Client: The target is a META domain-containing protein from Corynebacterium: MGTRRFRGASAVGLLAVSALGLSACGTDEAPLGSTQWQVTSVFDASNRPHQLAESLQGRSFLVFGEDSFTGASGCISLSGDLQWNEDASEMSIGEVHSEEFGDARCVPGDEDVADRLSSVLRDGTLHVSRPSDTSLRLQRVDPDSPQWQATGSVEFISGA

The starting design is an 84-residue minibinder: DEFAEIERIEDEIDRLFAAAGGGFADFREQAAVFRERNRQLRQALRAASGRSRLYRDHYEANKRELLEFLRYLREYVREARRAQ

Here is the predicted structure of the unmutated complex.
Amino acid sequence: MGTRRFRGASAVGLLAVSALGLSACGTDEAPLGSTQWQVTSVFDASNRPHQLAESLQGRSFLVFGEDSFTGASGCISLSGDLQWNEDASEMSIGEVHSEEFGDARCVPGDEDVADRLSSVLRDGTLHVSRPSDTSLRLQRVDPDSPQWQATGSVEFISGA
Amino acid sequence: DEFAEIERIEDEIDRLFAAAGGGFADFREQAAVFRERNRQLRQALRAASGRSRLYRDHYEANKRELLEFLRYLREYVREARRAQ
Repeated sequence: MGTRRFRGASAVGLLAVSALGLSACGTDEAPLGSTQWQVTSVFDASNRPHQLAESLQGRSFLVFGEDSFTGASGCISLSGDLQWNEDASEMSIGEVHSEEFGDARCVPGDEDVADRLSSVLRDGTLHVSRPSDTSLRLQRVDPDSPQWQATGSVEFISGA
Repeated sequence: DEFAEIERIEDEIDRLFAAAGGGFADFREQAAVFRERNRQLRQALRAASGRSRLYRDHYEANKRELLEFLRYLREYVREARRAQ
């Protein structure tokens, strides 16, 4: 079977094919890219303020990959598996793993933020919304709650 | 003023509750949650010199969510009146 044929590429007739660029280069990229999403607010069942305290801003972030996420709350690393639905409007997360960095210096609040993030993310399906190119919101989907009732959520910004 | 829009929606929610009289406890509880969230966001926006644009996107998302809540509340109040 000669395979030397280079004839399909005689593509001379295909010169006008505008290879517009494109494309599907994003098929290997996660839907949120490789952005570090910095946590600004957590809305959970606790009595804590929703906006993170100023001393904690910038210490917490997550990166959402194709099939996993990673990140930190100061001295506490965070990670887990995730699955995207077909149009990337939702992600599903099971267990959230956390571990204190051996050399890291914790500040008051690092572990609390890690716990609050875990409580919103773990064992859930999260609706993904982007208020802008630099903003992200994840909100738990609870099929047993009325549509007008708020559920746990996390708000993020990205740096420049 | 962008806060004026959320305040007008909050006022409309209050007018619906006043017109409904008693009841709607779960809606009233949720409205209080939205009001506190928007209050905290307004405070953060006012304190965020140079960063106000980033919090503004969450303000717009919160406004949309509050409008959707208002839509549900209107429908439930209307249905309750028809059942009378």

How does it sit?

Consultant: Every structure and binding outcome here is a computed prediction, not a measurement. I'll mark target residues as such; all others are the binder's.

The binder presents helices 2 and 3. Asp26, Phe27, Gln30, Phe69, Tyr72 and Tyr76 gather around target Trp148. Gln30 and Gln40 hydrogen-bond to the backbone of target Ala150 and His50, respectively. Leu54 rests against target Ile157, and Glu65 forms a salt bridge with target Arg137. This design is our reference until a mutant beats it.

Client: Real talk, is Leu73→Phe bad news for binding?

Consultant: Yes, predicted binding suffers badly. Leu73, on helix 3, has no steady contact with the target, and the mutant cannot be placed with confidence, so the contacts offer no explanation. The reference stays.

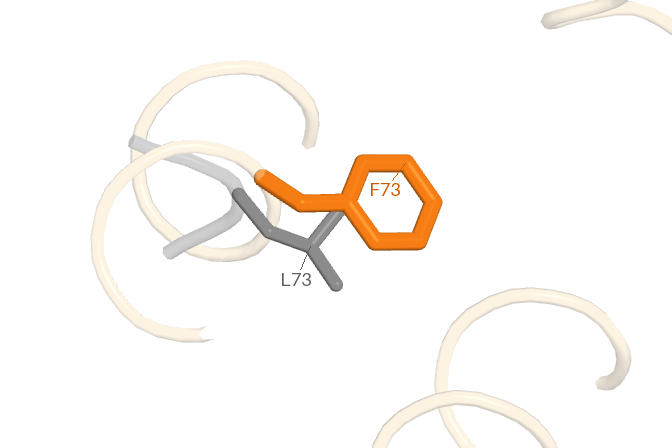
Leu73→Phe, with no target residue near enough to draw; close-ups show the old side chain in gray, the new in orange and target residues in blue. Throughout, dashed lines are the polar contacts of just the one model drawn; the discussion ignores those that don't recur across predictions.

Client: Would you expect Gln40→Leu + Phe69→Tyr to loosen the binder's hold?

Consultant: Yes, the modelled hold loosens greatly, leaving no reliable pose. Leucine cannot make Gln40's hydrogen bond to target His50, and tyrosine adds a hydroxyl beside target Trp148. Either could matter.

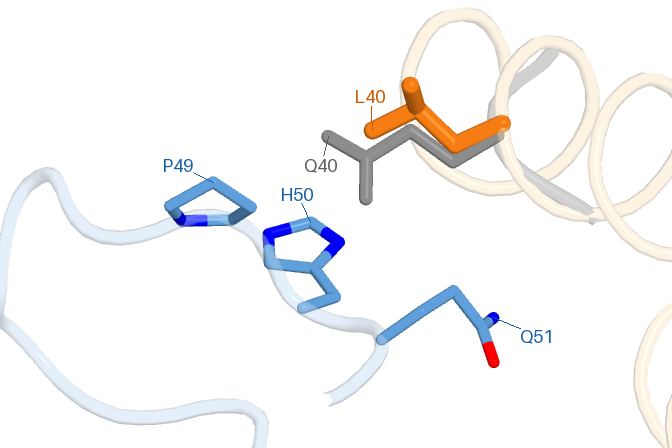
Gln40→Leu, overlaid on the reference pose, beside target Pro49, His50 and Gln51.

Client: Can Asn62→Leu + Phe69→Tyr be regarded as beneficial for engaging the target?

Consultant: Yes, it is predicted to be beneficial, and it becomes the reference. On helix 3, Asn62 only grazes target Glu155, whereas leucine lies against both that residue and target Pro131. Tyr69 keeps the contact with target Trp148 and adds a hydrogen bond to its backbone.

The pose also shifts: Tyr55 reaches target Ile157, while Asp57 loses its hydrogen bonds to target Ser132 and Ser135. Better nonpolar packing may explain the gain, but neither mutation can take sole credit.

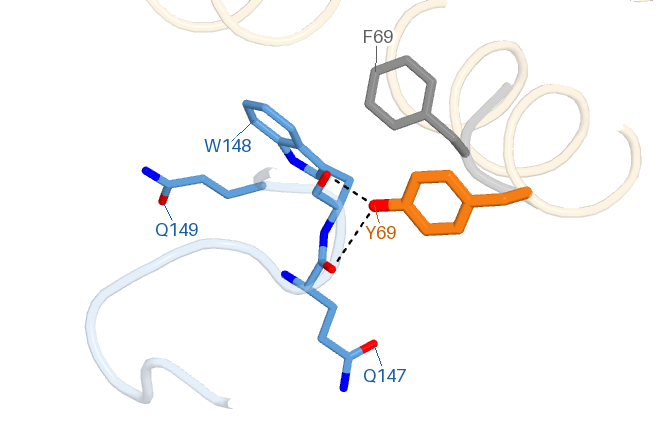
Phe69→Tyr, with the old binder overlaid on the new pose, beside target Gln147, Trp148 and Gln149.

Client: Is Gln30→Met + Ala61→Leu bad news?

Consultant: Yes, computed binding falls steeply, and the placement becomes uncertain. Methionine gives up Gln30's hydrogen bond to the backbone of target Ala150. Ala61 already touches target Pro131, so leucine may crowd it. Neither is kept.

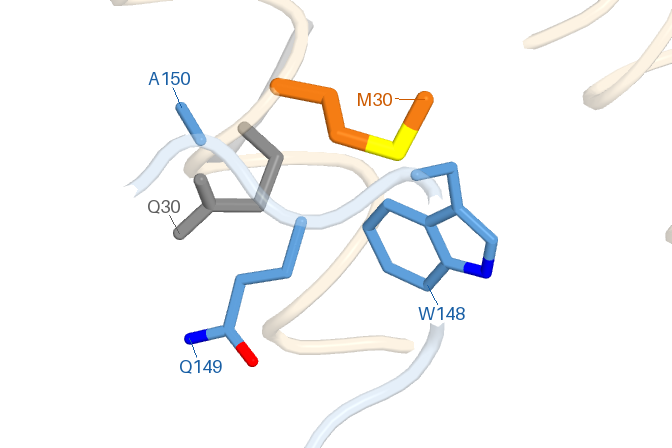
Gln30→Met, overlaid on the reference pose, beside target Trp148, Gln149 and Ala150.

Client: Would Gln40→Arg + Leu73→Phe loosen the hold?

Consultant: Yes, it is expected to loosen sharply, with no dependable pose. In this reference, Gln40 hydrogen-bonds to the backbone of target His50 and Gln51, a fit that the longer, charged arginine may not reproduce. Leu73 now touches target Trp148, so both mutations alter the interface.

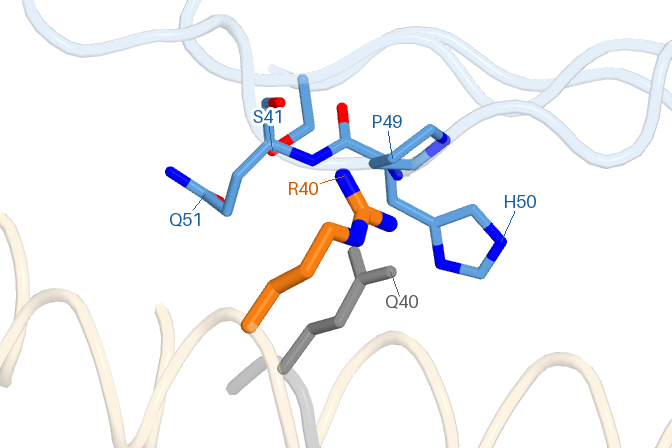
Gln40→Arg, overlaid on the reference pose, beside target Ser41, Pro49, His50 and Gln51.

Client: Is Leu73→Phe alone beneficial on this reference?

Consultant: Yes, predicted binding improves, and Phe73 is carried forward. Both side chains touch target Trp148, but an aromatic ring may suit the indole better. Arg37 gains a salt bridge to target Glu155 and Tyr76 a hydrogen bond to target Gln147, although Tyr69 loses its backbone bond. The same mutation hurts the starting design, so its value probably depends on the shifted pose.

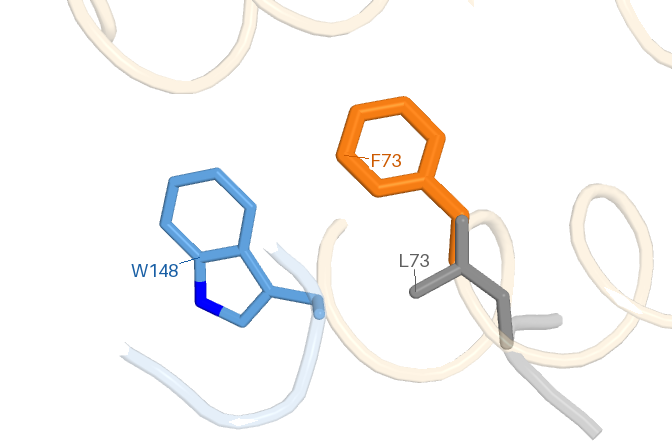
Leu73→Phe beside target Trp148.

Client: And is Gln40→Leu by itself bad news?

Consultant: Yes, modelled binding suffers heavily, and no convincing pose emerges. Here Gln40 leans on target His50 and hydrogen-bonds to the backbone of target Gln51. Leucine is similar in size but lacks the amide, which suggests that this reference relies on that polar contact.

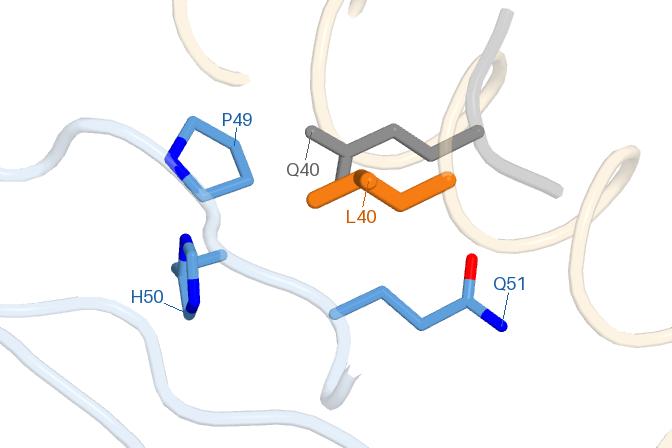
Gln40→Leu beside target Pro49, His50 and Gln51.

Client: Would you expect Ala47→Arg + Tyr69→Asn to weaken the grip?

Consultant: No, the predicted grip tightens, making this the reference. Ala47, on helix 2, has no lasting contact, while arginine just reaches target Glu54. Tyr69 by now only brushes target Gln139, and asparagine has no steady partner. Attraction to the glutamate is plausible, but the contact is faint and the mutations come together.

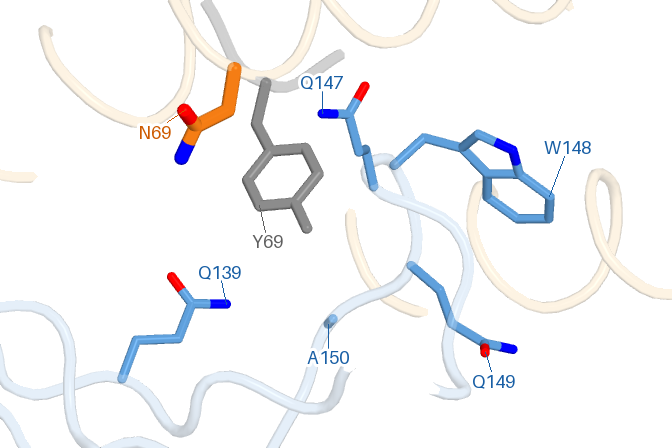
Tyr69→Asn, with target Gln139, Gln147, Trp148, Gln149 and Ala150.

Client: Can Val33→Leu + Asn69→Tyr be called beneficial?

Consultant: No, computed binding drops a long way, without a trustworthy pose. Val33 sits against target Phe43, where a longer side chain might not fit. Tyrosine also restores bulk at position 69, so the cause is unresolved.

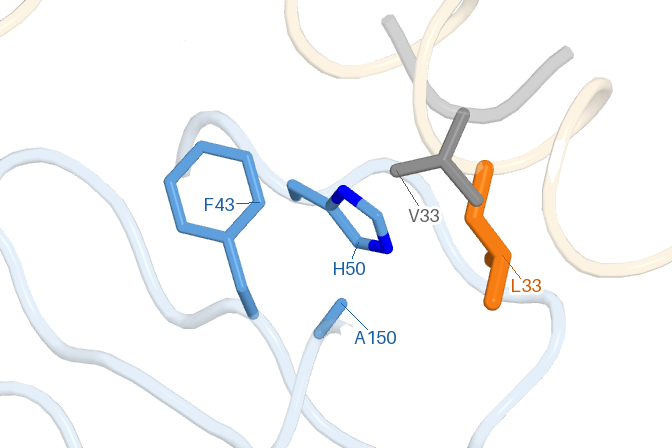
Val33→Leu beside target Phe43, His50 and Ala150.

Client: Does Gln40→Leu + Asn69→Tyr spell trouble?

Consultant: Yes, predicted binding is far weaker, and the binder's position is unclear. Gln40 touches target His50 in the reference, while Asn69 touches nothing consistently on the target. Given its earlier result alone, Leu40 is a suspect, though tyrosine may contribute.

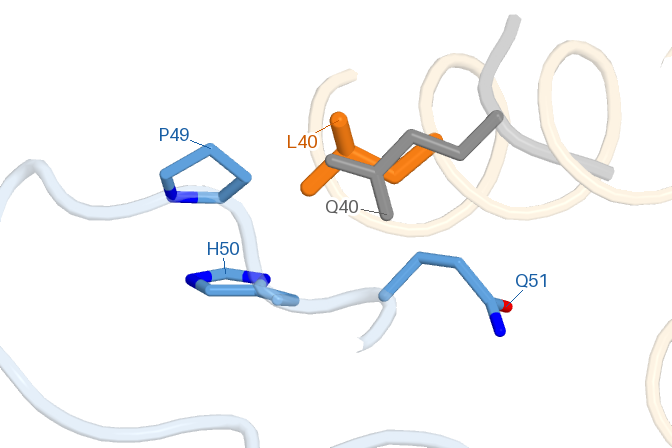
Gln40→Leu, with target Pro49, His50 and Gln51.

Client: Would Gln40→Leu + Tyr72→Glu loosen the hold?

Consultant: No, the modelled hold is about unchanged, so the reference stays. Leu40 settles against target Pro49 instead of His50, and Glu72 drops tyrosine's light touch on target Gln147. Asp26 gains contact with target Trp148, while Tyr59 lets go of target Gln51. Leucine at 40 is therefore tolerable in some settings, though the contacts don't make clear why.

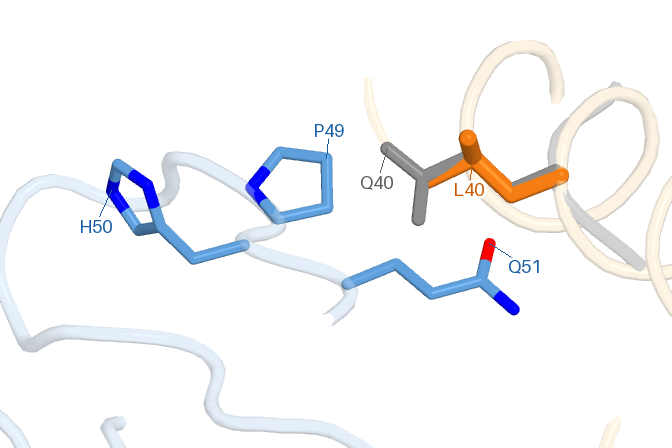
Gln40→Leu near target Pro49, His50 and Gln51.

Client: Can Ala44→Asp + Glu65→Phe be regarded as beneficial?

Consultant: No, it is predicted to be highly detrimental, and no firm pose is found. Phenylalanine cannot keep Glu65's salt bridge to target Arg137, and aspartate puts a charge where Ala44 skims target Gln51. The lost bridge is a likely cause, but the two effects aren't separated.

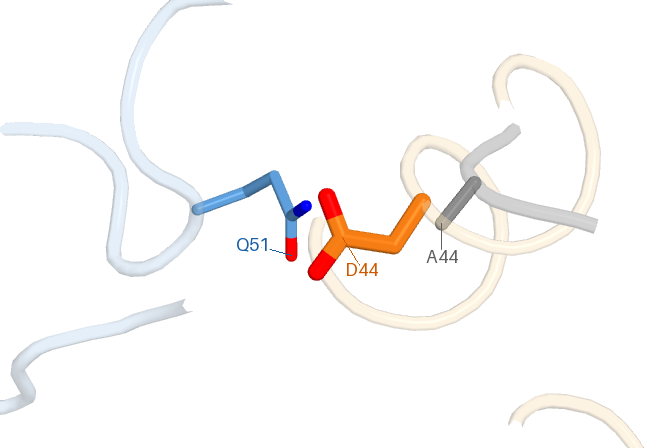
Ala44→Asp, overlaid on the reference pose, beside target Gln51.

Client: Is Tyr72→Glu on its own bad news?

Consultant: No, it's neutral news: modelled binding is about the same, and the mutation isn't kept. Again the faint contact with target Gln147 disappears and Asp26 meets target Trp148. Tyr72 seems to contribute little here.

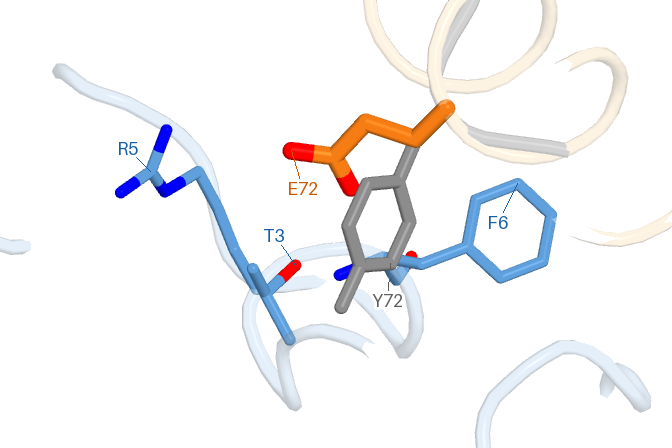
Tyr72→Glu, with the old binder overlaid on the new pose, and target Thr3, Arg5 and Phe6.

Client: Would you expect Arg47→Glu + Tyr59→Phe to loosen the hold?

Consultant: Yes, the computed hold loosens. Glu47 places a negative charge near target Glu54, where arginine offers a positive one. On helix 3, Phe59 lies against target Thr40 and Gln51 but lacks the hydroxyl that bonds Tyr59 to that glutamine. Arg37 also ends up near the like-charged target Arg137. Repulsion and the missing bond could both contribute.

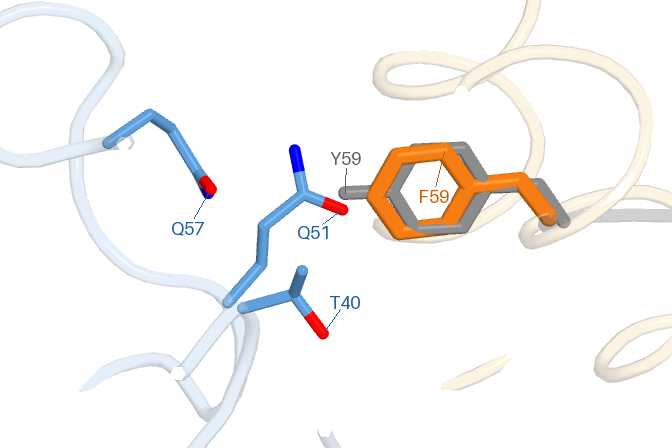
Tyr59→Phe beside target Thr40, Gln51 and Gln57.

Client: Is Lys63→Arg beneficial for engaging the target?

Consultant: Yes, it is predicted to help, and it becomes the reference. Both side chains are positively charged, and neither makes lasting contact with the target from this spot on helix 3, so the contacts don't explain the gain.

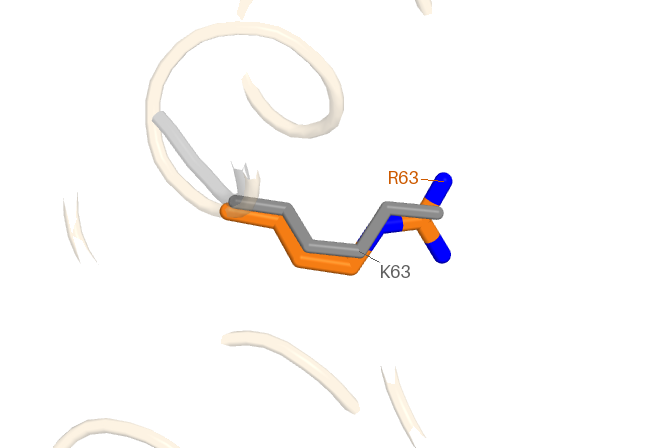
Lys63→Arg, with no target residue close enough to draw.

Client: Real talk, is Gln40→Arg + Leu54→Ser bad news?

Consultant: Yes, predicted binding suffers greatly. Arg40 only grazes target Pro49 and Gln51, losing glutamine's hydrogen bonds to the backbone of target His50 and Gln51. Leu54 nestles among target Thr134, Ile157, Gly159 and Ala160, a patch that small, polar serine hardly reaches. Val33, Tyr59 and Leu62 lose packing too. Two anchors probably weaken at once.

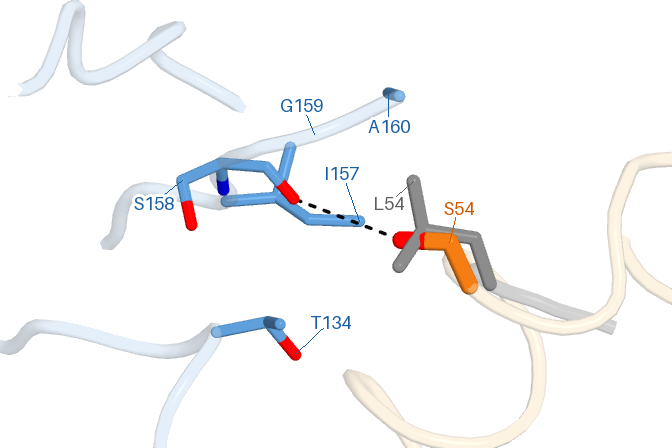
Leu54→Ser beside target Thr134, Ile157, Ser158, Gly159 and Ala160.

Client: Would Leu54→Asn + His58→Gln weaken the grip?

Consultant: Yes, the modelled grip is far weaker. Asn54 hydrogen-bonds to target Thr134 and the backbone of target Ser158, but gives up leucine's packing against target Ile157, Gly159 and Ala160. Gln58 keeps histidine's bond to target Thr40 and trades the one to target Ser135 for the backbone of target Phe156. The pose shifts, and Val33 leaves target Phe43. The new hydrogen bonds apparently don't repay the lost packing, though neither mutation can be blamed alone.

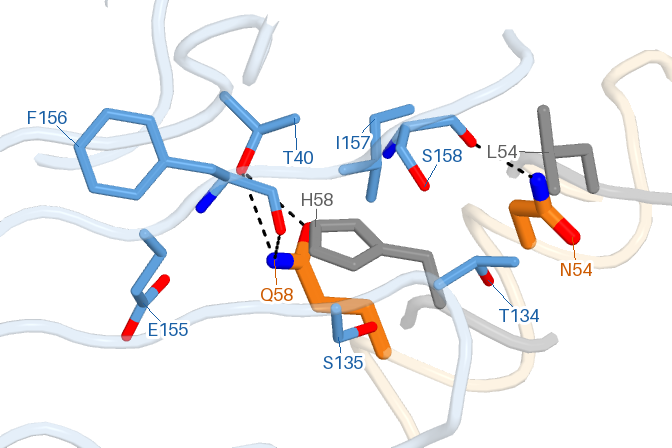
Leu54→Asn + His58→Gln, with target Thr40, Thr134, Ser135, Phe156, Ile157 and Ser158.

Client: Which design comes out best overall?

Consultant: The one carrying Ala47→Arg + Asn62→Leu + Lys63→Arg + Phe69→Asn + Leu73→Phe. It is predicted to bind far better than the start, with a confidently modelled interface. Its sequence is: DEFAEIERIEDEIDRLFAAAGGGFADFREQAAVFRERNRQLRQALRRASGRSRLYRDHYEALRRELLENLRYFREYVREARRAQ

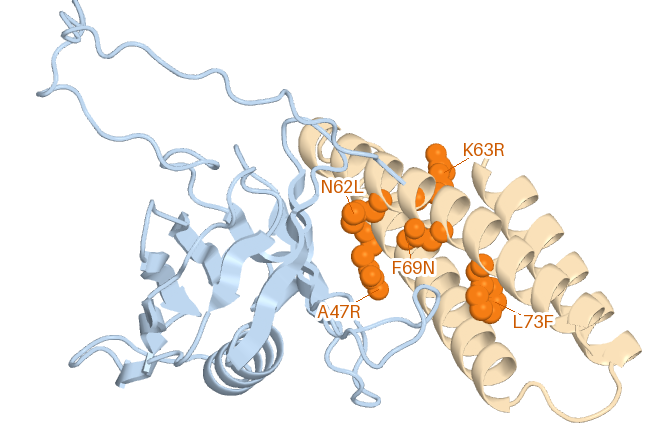
The final complex, with the target pale blue, the binder pale orange and side chains that differ from the start as orange spheres.

Client: So what does this target want from a binder?

Consultant: The predictions favor aromatic rings at 27, 73 and 76 around target Trp148, though Phe73 helps only after the pose shifts. They also favor nonpolar packing elsewhere: Leu54 and Tyr55 on target Ile157, Ala61 and Leu62 on target Pro131, and Val33 on target Phe43.

Among polar contacts, they favor glutamines at 30 and 40 bonding to the target's backbone, His58 to target Thr40 and Ser135, and Tyr59 to target Gln51. Charges pair with their opposites: Arg37 with target Glu155, Arg47 with target Glu54, and Glu65 with target Arg137. Arg63 and Asn69 have no clear interface role, and position 72 tolerates glutamate.

The predictions usually disfavor replacing Gln40. They also count against small polar residues at 54, extra bulk at 33 or 61, acids at 44 or 47, and losing Glu65, but those warnings rest on paired mutations and are less certain.